Interviewer: The target is a cold shock domain-containing protein from Chitinophagaceae: MRKGVVSYFNSGKGFGFIEDHENGRRLFVHQSSADLMLQEGLEVFFESERGPKGYTAVHVSGSKPQEIQ

The starting design is a 93-residue minibinder: QKRKEIEKLIRRASRILKEMQRFQRRKGKKLDEKSRRFFTQQINRLASLIQQLQQYLSADSGADMEFLLEQAEALAEDEGNAQRFLDYFRADL

Predicted complex (target, then binder):
Amino acid sequence: MRKGVVSYFNSGKGFGFIEDHENGRRLFVHQSSADLMLQEGLEVFFESERGPKGYTAVHVSGSKPQEIQ
Amino acid sequence: QKRKEIEKLIRRASRILKEMQRFQRRKGKKLDEKSRRFFTQQINRLASLIQQLQQYLSADSGADMEFLLEQAEALAEDEGNAQRFLDYFRADL
């Protein structure tokens, strides 16, 4: 599990990039991989996948499930 | 050889840079402000990384292979991100 901030998001096309807080790496993200509406500036938790075109963020969520019992 | 792989990467990244610059000239005014700014930043980052890596290879330093590989990885990530970014805007058609 990793944490980062959405540094760019195009709501009309449904994609953007996340900047990883620990290493500064930029990961591609599609809205369909997130549980919430993505927008620039949003802090998110995610998993990193490496593919032939670079890193992609998957299982993107807005907060840790600390409200779940 | 790692040098040849890096030179291939530079050629790919240079192609994407040209495509982004052409897209910006042809359709840049149709982008929203944030997308236009991000597009320009991507162009500048990619150009800077290409230039730095070329200078490193030309210097034939070989003093820090680890640093050279880090720069090459950064270029590969930026090239891949730039391509995916460009594809989304071209796929709109």
């Amino acid at each position: 599990m990793r944490k980062g901030v959405v540094s760019y998001f195009n709501s009309g096309k449904g994609f953007g990039f996340i900047e990883d807080h620990e290493n500064g790496r930029r990961l591609f993200v599609h809205q369909s991989s997130a549980d919430l509406m993505l927008q620039e500036g949003l802090e998110v938790f995610f998993e990193s996948e490496r593919g032939p075109k670079g890193y992609t963020a998957v299982h993107v969520s807005g907060s840790k499930p600390q409200e779940i019992q | 050889q790692k040098r040849k792989e890096i030179e291939k990467l530079i050629r790919r990244a240079s192609r994407i840079l040209k495509e982004m610059q052409r897209f910006q000239r042809r359709k840049g005014k149709k982008l929203d402000e944030k997308s236009r700014r991000f597009f320009t930043q991507q162009i500048n980052r990619l150009a800077s990384l290409i230039q730095q890596l070329q200078q490193y290879l030309s210097a034939d330093s070989g003093a820090d292979m680890e640093f050279l590989l880090e720069q090459a990885e950064a270029l590969a990530e930026d090239e891949g991100n730039a391509q995916r970014f460009l594809d989304y805007f071209r796929a709109d058609l």

Where do they meet?

Designer: On the target's strands, where Y8, F15, F17, F28 and Y55 form an aromatic surface bordered by K13, R25, R26, E40 and K53. The binder covers it with helices 2 and 3. Every structure and every effect on binding here is a computer prediction, not a measurement.

Interviewer: Take S35D/S58A/E77D. In the binder, S35 hydrogen-bonds to target Y8, S58 has no lasting contact, and E77 pairs with target R25 and rests against Y55.

Designer: That is a predicted gain, so this variant becomes the reference, the design that subsequent replacements build on and are compared with. D35 hydrogen-bonds to both Y8 and N10, D77 keeps the salt bridge, and A58 stays off the interface. The extra hydrogen bond may help, though no replacement is isolated.

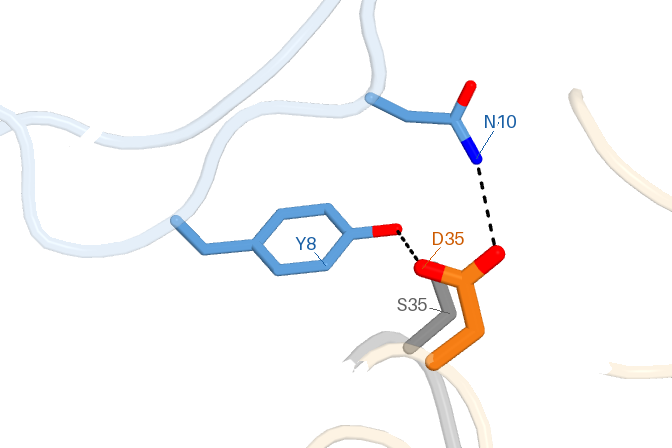
S35D beside target Y8 and N10, with the old side chain gray, the new one orange and target residues blue. Here and below, any dashes link polar atoms that lie close in one sampled model; the description keeps to bonds found in a majority of the models.

Interviewer: What about R45K/R84K/D92E? R45 lies against target R26, and D92 forms a salt bridge with target K13. R84 contacts target F28 and K53, hydrogen-bonding to T56 and the backbone of K53 and Y55.

Designer: A large predicted loss. K84 drops the K53 backbone bond, E92 touches K13 without the salt bridge, and K45 keeps the like charge near R26 without the packing. Preserving charge apparently does not preserve geometry.

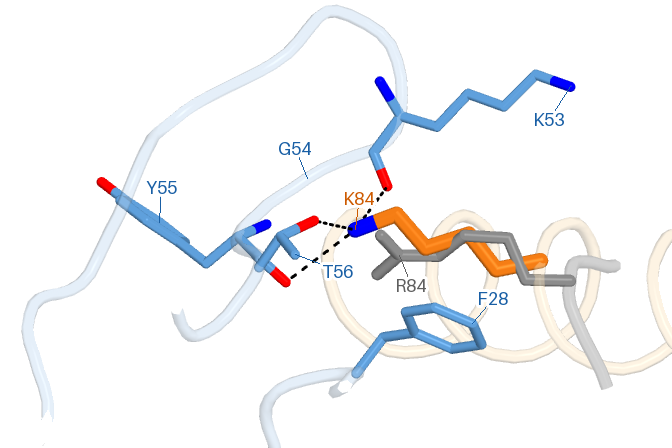
R84K with target F28, K53, G54, Y55 and T56.

Interviewer: And Y88W alone? The tyrosine sits against target K13, F15 and F28.

Designer: It is predicted to destabilize the complex. Tryptophan keeps F15 and F28 and reaches H30, but leaves K13. The bulkier ring may fit this spot less well.

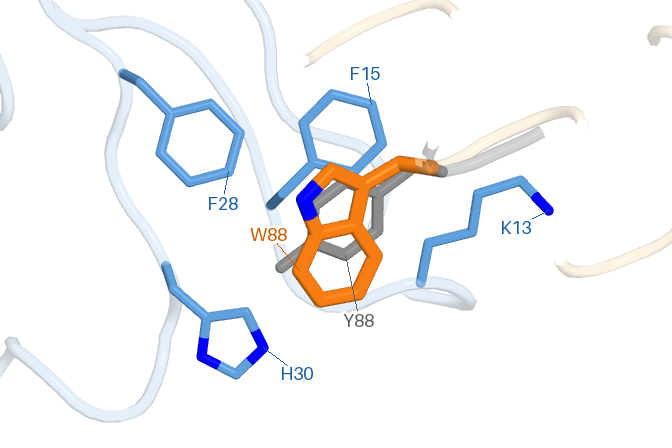
Y88W among target K13, F15, F28 and H30.

Interviewer: In K34F/D77E/F89Y, K34 starts out bonded to target E40 and the F9 backbone, D77 paired with target R25, and F89 against target K13 and F15. What happens?

Designer: The predicted loss is large, and the binder has no reliable placement, so I cannot describe new contacts. Phenylalanine cannot make lysine's polar bonds, but the cause could lie elsewhere.

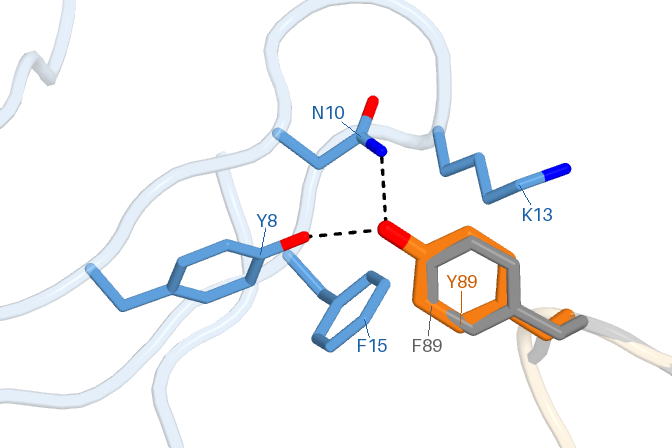
F89Y with target Y8, N10, K13 and F15.

Interviewer: How does R45V/D77L/F89R fare? These binder positions face target R26, R25 with Y55, and K13 with F15, respectively.

Designer: It gives a predicted loss. V45 lets go of the target, L77 touches R25 and Y55 without a salt bridge, and R89 retains only F15. Losing an ion pair and placing a positive charge near K13 are both plausible costs.

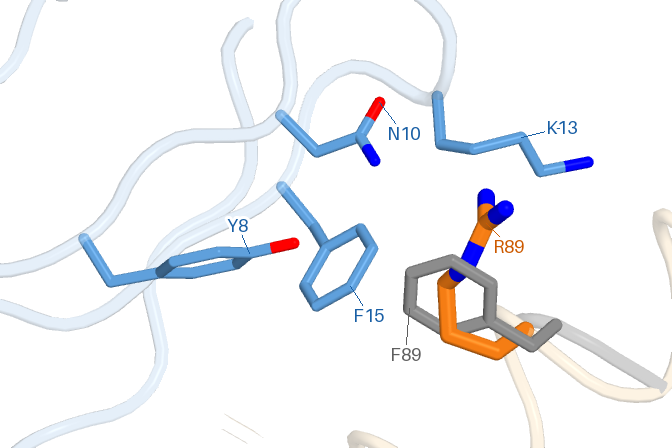
F89R with target Y8, N10, K13 and F15.

Interviewer: L49R changes a helix 2 residue with no persistent target contact. What does it do?

Designer: It is predicted to stabilize the complex and joins the reference. R49 makes no persistent contact either, but binder F38 now packs against target R26, and binder Q41 hydrogen-bonds to that arginine. The effect seems indirect, and the contacts do not show how it arises.

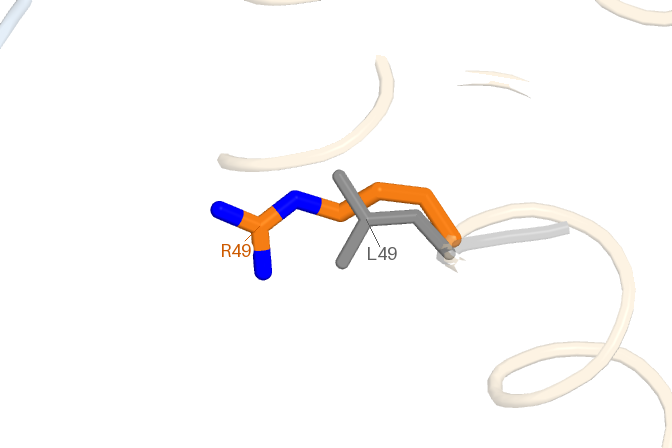
L49R, with no target residue close enough to draw.

Interviewer: Then R45H, where the binder's arginine is near the like charge of target R26?

Designer: A predicted loss. H45 has no stable contact, and both F38 and Q41 lose R26. Despite its charge, R45 may help keep this part of the interface arranged.

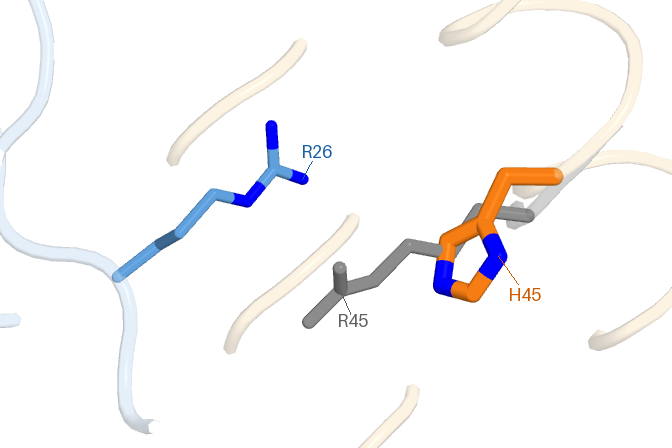
R45H near target R26.

Interviewer: Consider K34R/F38H/E73M. K34 engages target Y8, F9 and E40, F38 lies against target Y8, F17 and R26, and E73 only grazes target R25 and Y55.

Designer: This variant is predicted to destabilize the complex. R34 keeps just the F9 backbone bond, H38 just Y8, and M73 nothing lasting. Binder Q41 and D77 also lose their bonds to the target's arginines. A smaller, more polar ring at 38 probably covers the aromatic surface less well, though the blame may be shared.

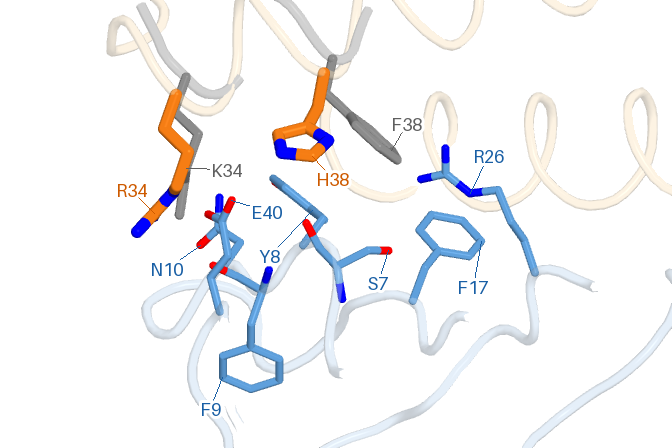
K34R/F38H with target S7, Y8, F9, N10, F17, R26 and E40.

Interviewer: What of D35N/Y88W/F89P? D35 bonds to target Y8 and N10, while Y88 and F89 share target K13 and F15.

Designer: A large predicted loss, with no dependable arrangement of the two chains. Y88W is already unfavorable alone, and proline could distort the end of helix 3.

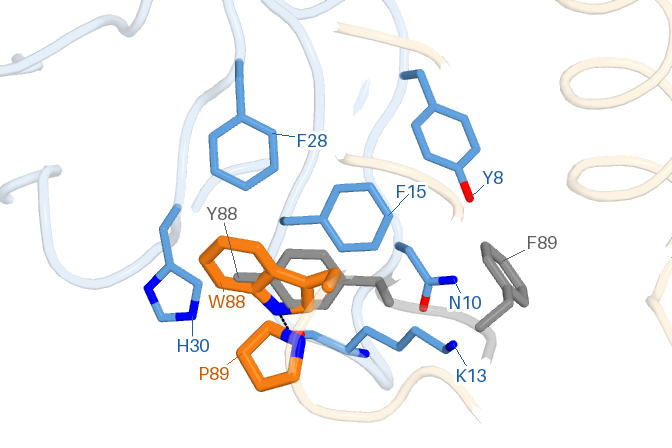
Y88W/F89P with target Y8, N10, K13, F15, F28 and H30.

Interviewer: And E73G/R84K/F89S? E73 brushes the target, R84 bonds to its K53 to T56 stretch, and F89 covers its K13 and F15.

Designer: The result is a predicted loss. K84 preserves the arginine's contacts this time, while S89 gives up its packing for a backbone hydrogen bond to K13. G73 is out of contact, and Q41, D77 and Y88 each lose an interaction. Uncovering F15, or loosening a helix with glycine, could contribute.

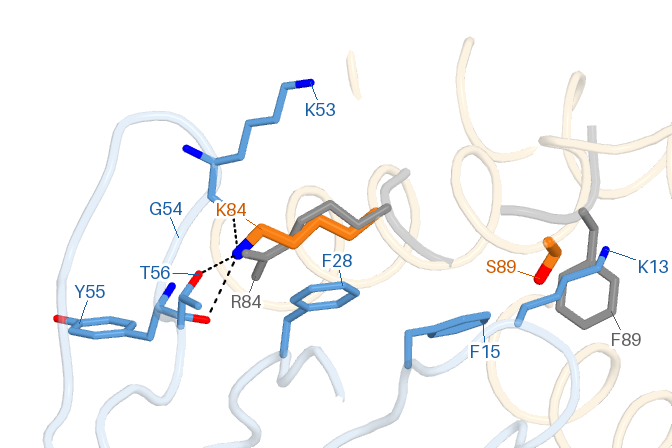
R84K/F89S with target K13, F15, F28, K53, G54, Y55 and T56.

Interviewer: D92N changes the loop residue that pairs with target K13. How does that go?

Designer: It is predicted to destabilize the complex. N92 touches K13 but cannot form a salt bridge, which suggests the charge matters. Distant contacts shift too: binder D78 and R45 pick up interactions with target R26, while F38 and Q41 lose theirs.

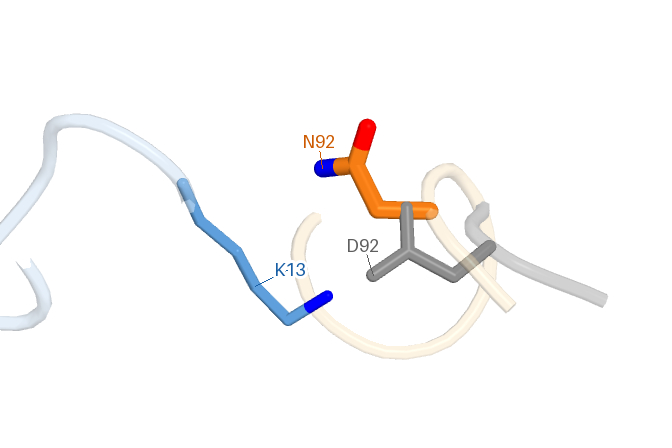
D92N beside target K13.

Interviewer: What about F38V/R84Y/F89Y? F38 spans target Y8, F17 and R26, R84 hydrogen-bonds around target Y55, and F89 meets target K13 and F15.

Designer: Here the predicted loss is large. V38 reaches only Y8, and Y84 packs in place without any of the arginine's hydrogen bonds. Y89 adds a bond to target N10, which seemingly cannot make up for the rest.

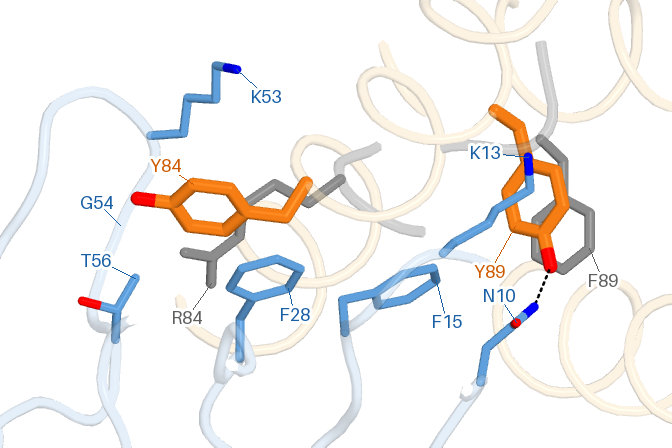
R84Y/F89Y with target N10, K13, F15, F28, K53, G54 and T56.

Interviewer: In R45E/R84Q/F85M, R45 is near target R26, R84 has its hydrogen-bond network, and F85 rests on target Y8, F15 and F17. What is the outcome?

Designer: A predicted loss. E45 forms a salt bridge with R26, but F38 and Q41 lose that residue. Q84 keeps only the K53 backbone bond from the network, and M85 touches only F15. Those sacrifices may outweigh the new ion pair.

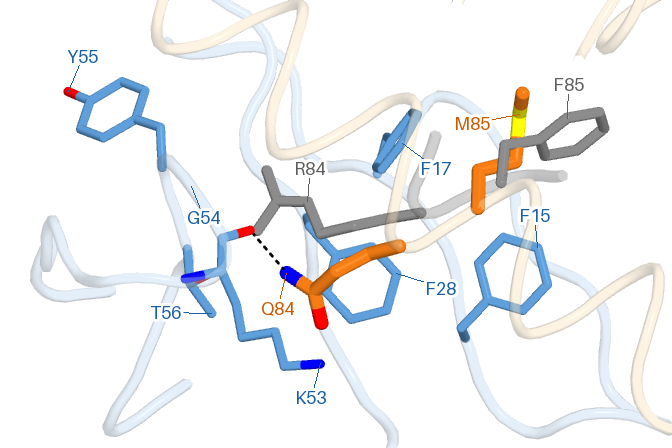
R84Q/F85M with target F15, F17, F28, K53, G54, Y55 and T56.

Interviewer: And R45D/G80Y/F89Y? R45 neighbors target R26, G80 scarcely reaches target K53, and F89 lies on target K13 and F15.

Designer: It is predicted to destabilize the complex greatly. Yet D45 pairs with R26, Y80 packs against K53, and Y89 hydrogen-bonds to target Y8 and N10. F38 and Q41 again lose R26, and D77 leaves target Y55. The new contacts may come at the expense of the existing fit, but they do not explain so large a loss.

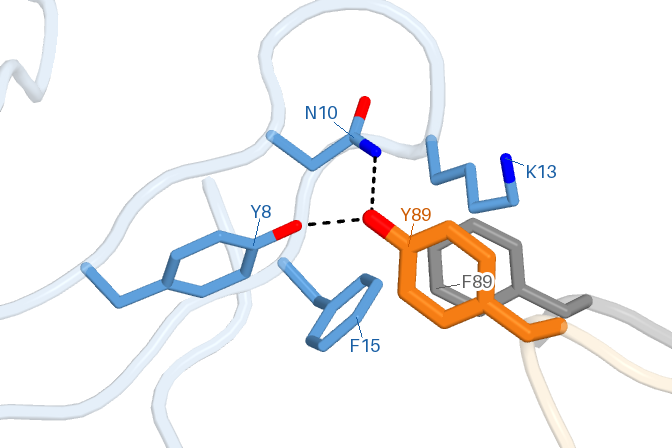
F89Y with target Y8, N10, K13 and F15.

Interviewer: Take Q41D/F85L/F89L. Q41 hydrogen-bonds to target R26, F85 contacts target Y8, F15 and F17, and F89 contacts target K13 and F15.

Designer: A predicted gain, and all three enter the reference. D41 forms a salt bridge with R26, while R45 packs against that residue again. L85 keeps F15 and F17, and L89 keeps F15 and bonds to K13 through its backbone. Leucine appears sufficient over these rings, and 41 may be a better place for an acid than 45, although the credit cannot be divided.

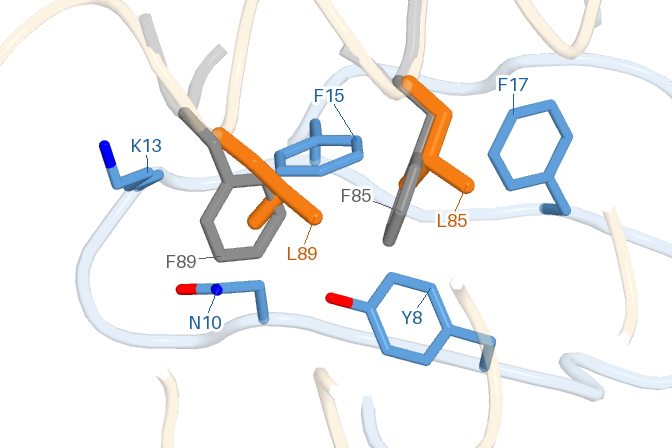
F85L/F89L with target Y8, N10, K13, F15 and F17.

Interviewer: How about R26E/K34A/Y88G? This R26 is the binder's own, in helix 1 and off the interface. K34 engages target Y8, F9 and E40, and Y88 meets target K13, F15, F28 and H30.

Designer: Predicted binding is essentially unchanged, so the reference stays. E26 remains out of contact, A34 and G88 hardly touch the target, and D77 loses its salt bridge. However, binder R37 takes over the pairing with target E40, and L85 reaches target Y8. That may compensate, and it suggests neither K34 nor Y88 is indispensable.

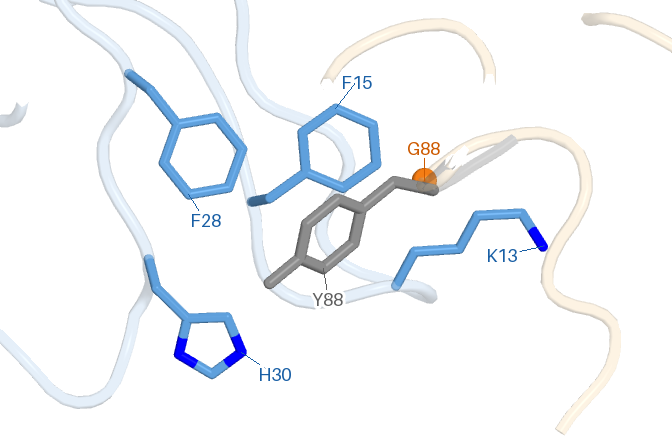
Y88G with target K13, F15, F28 and H30.

Interviewer: And L85F/Y88R/D92E? L85 sits on target F15 and F17, Y88 spans the patch from target K13 to H30, and D92 pairs with K13.

Designer: That brings a large predicted loss. F85 regains target Y8 and E92 keeps the salt bridge, but R88 holds only F15 and F28. L89 loses both its contacts, and R84 its bond to the K53 backbone. Since a variant with glycine at 88 is tolerated, I suspect crowding or added positive charge more than the missing ring.

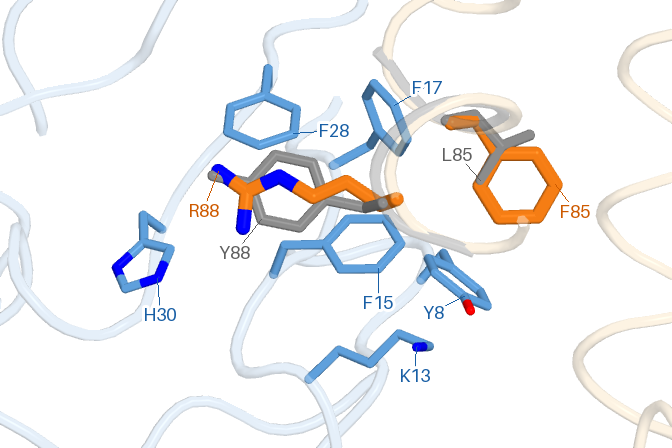
L85F/Y88R with target Y8, K13, F15, F17, F28 and H30.

Interviewer: What about D41Q/R84W/Y88T? D41 pairs with target R26, R84 bonds along target K53 to T56, and Y88 covers target F15, F28 and H30.

Designer: A large predicted loss. Q41 disengages, W84 packs without hydrogen bonds, and T88 retains only F15. A new salt bridge from binder D87 to K53 does not rescue it. The missing polar bonds at 41 and 84 are likely contributors.

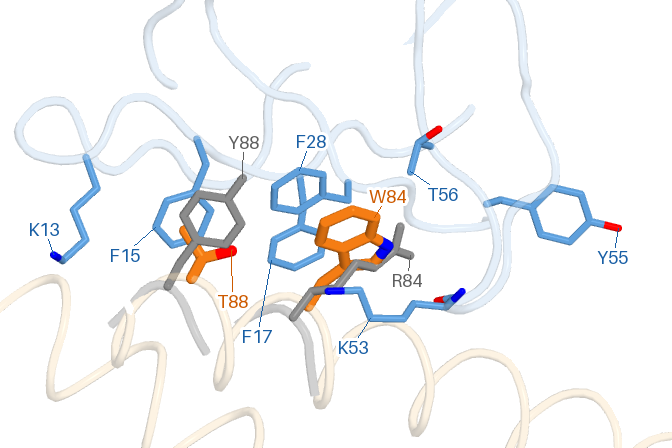
R84W/Y88T with target K13, F15, F17, F28, K53, Y55 and T56.

Interviewer: Which design comes out best overall?

Designer: The one carrying S35D/Q41D/L49R/S58A/E77D/F85L/F89L, a large predicted gain over the start, with a confidently modelled interface: QKRKEIEKLIRRASRILKEMQRFQRRKGKKLDEKDRRFFTDQINRLASRIQQLQQYLAADSGADMEFLLEQAEALADDEGNAQRLLDYLRADL

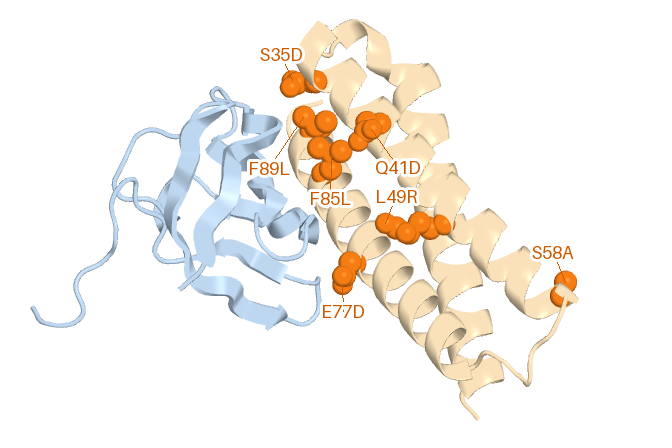
The whole final complex, target pale blue and binder pale orange, with side chains that differ from the start as orange spheres.

Interviewer: So what does this target want from a binder?

Designer: The predictions favor a hydrophobic center with well-placed polar groups around it. Binder F38, L85 and L89 together cover the target's Y8, F15 and F17. Aspartates at 41, 77 and 92 meet the target's R26, R25 and K13, and one at 35 bonds to its Y8 and N10. R84 ties down the K53 to T56 stretch, and every variant replacing it loses, though always alongside other changes. Arginine is also favored at 45 and 49, for less obvious reasons.

The predictions argue against neutralizing D92 and against tryptophan at 88, each unfavorable alone. Tyrosine at 89, glutamate at 92 and smaller residues at 38 appear only in losing combinations, so they are suspect. K34 and Y88 make many contacts but can be trimmed in at least one setting, and added contacts help only if the rest of the interface seems to hold its fit.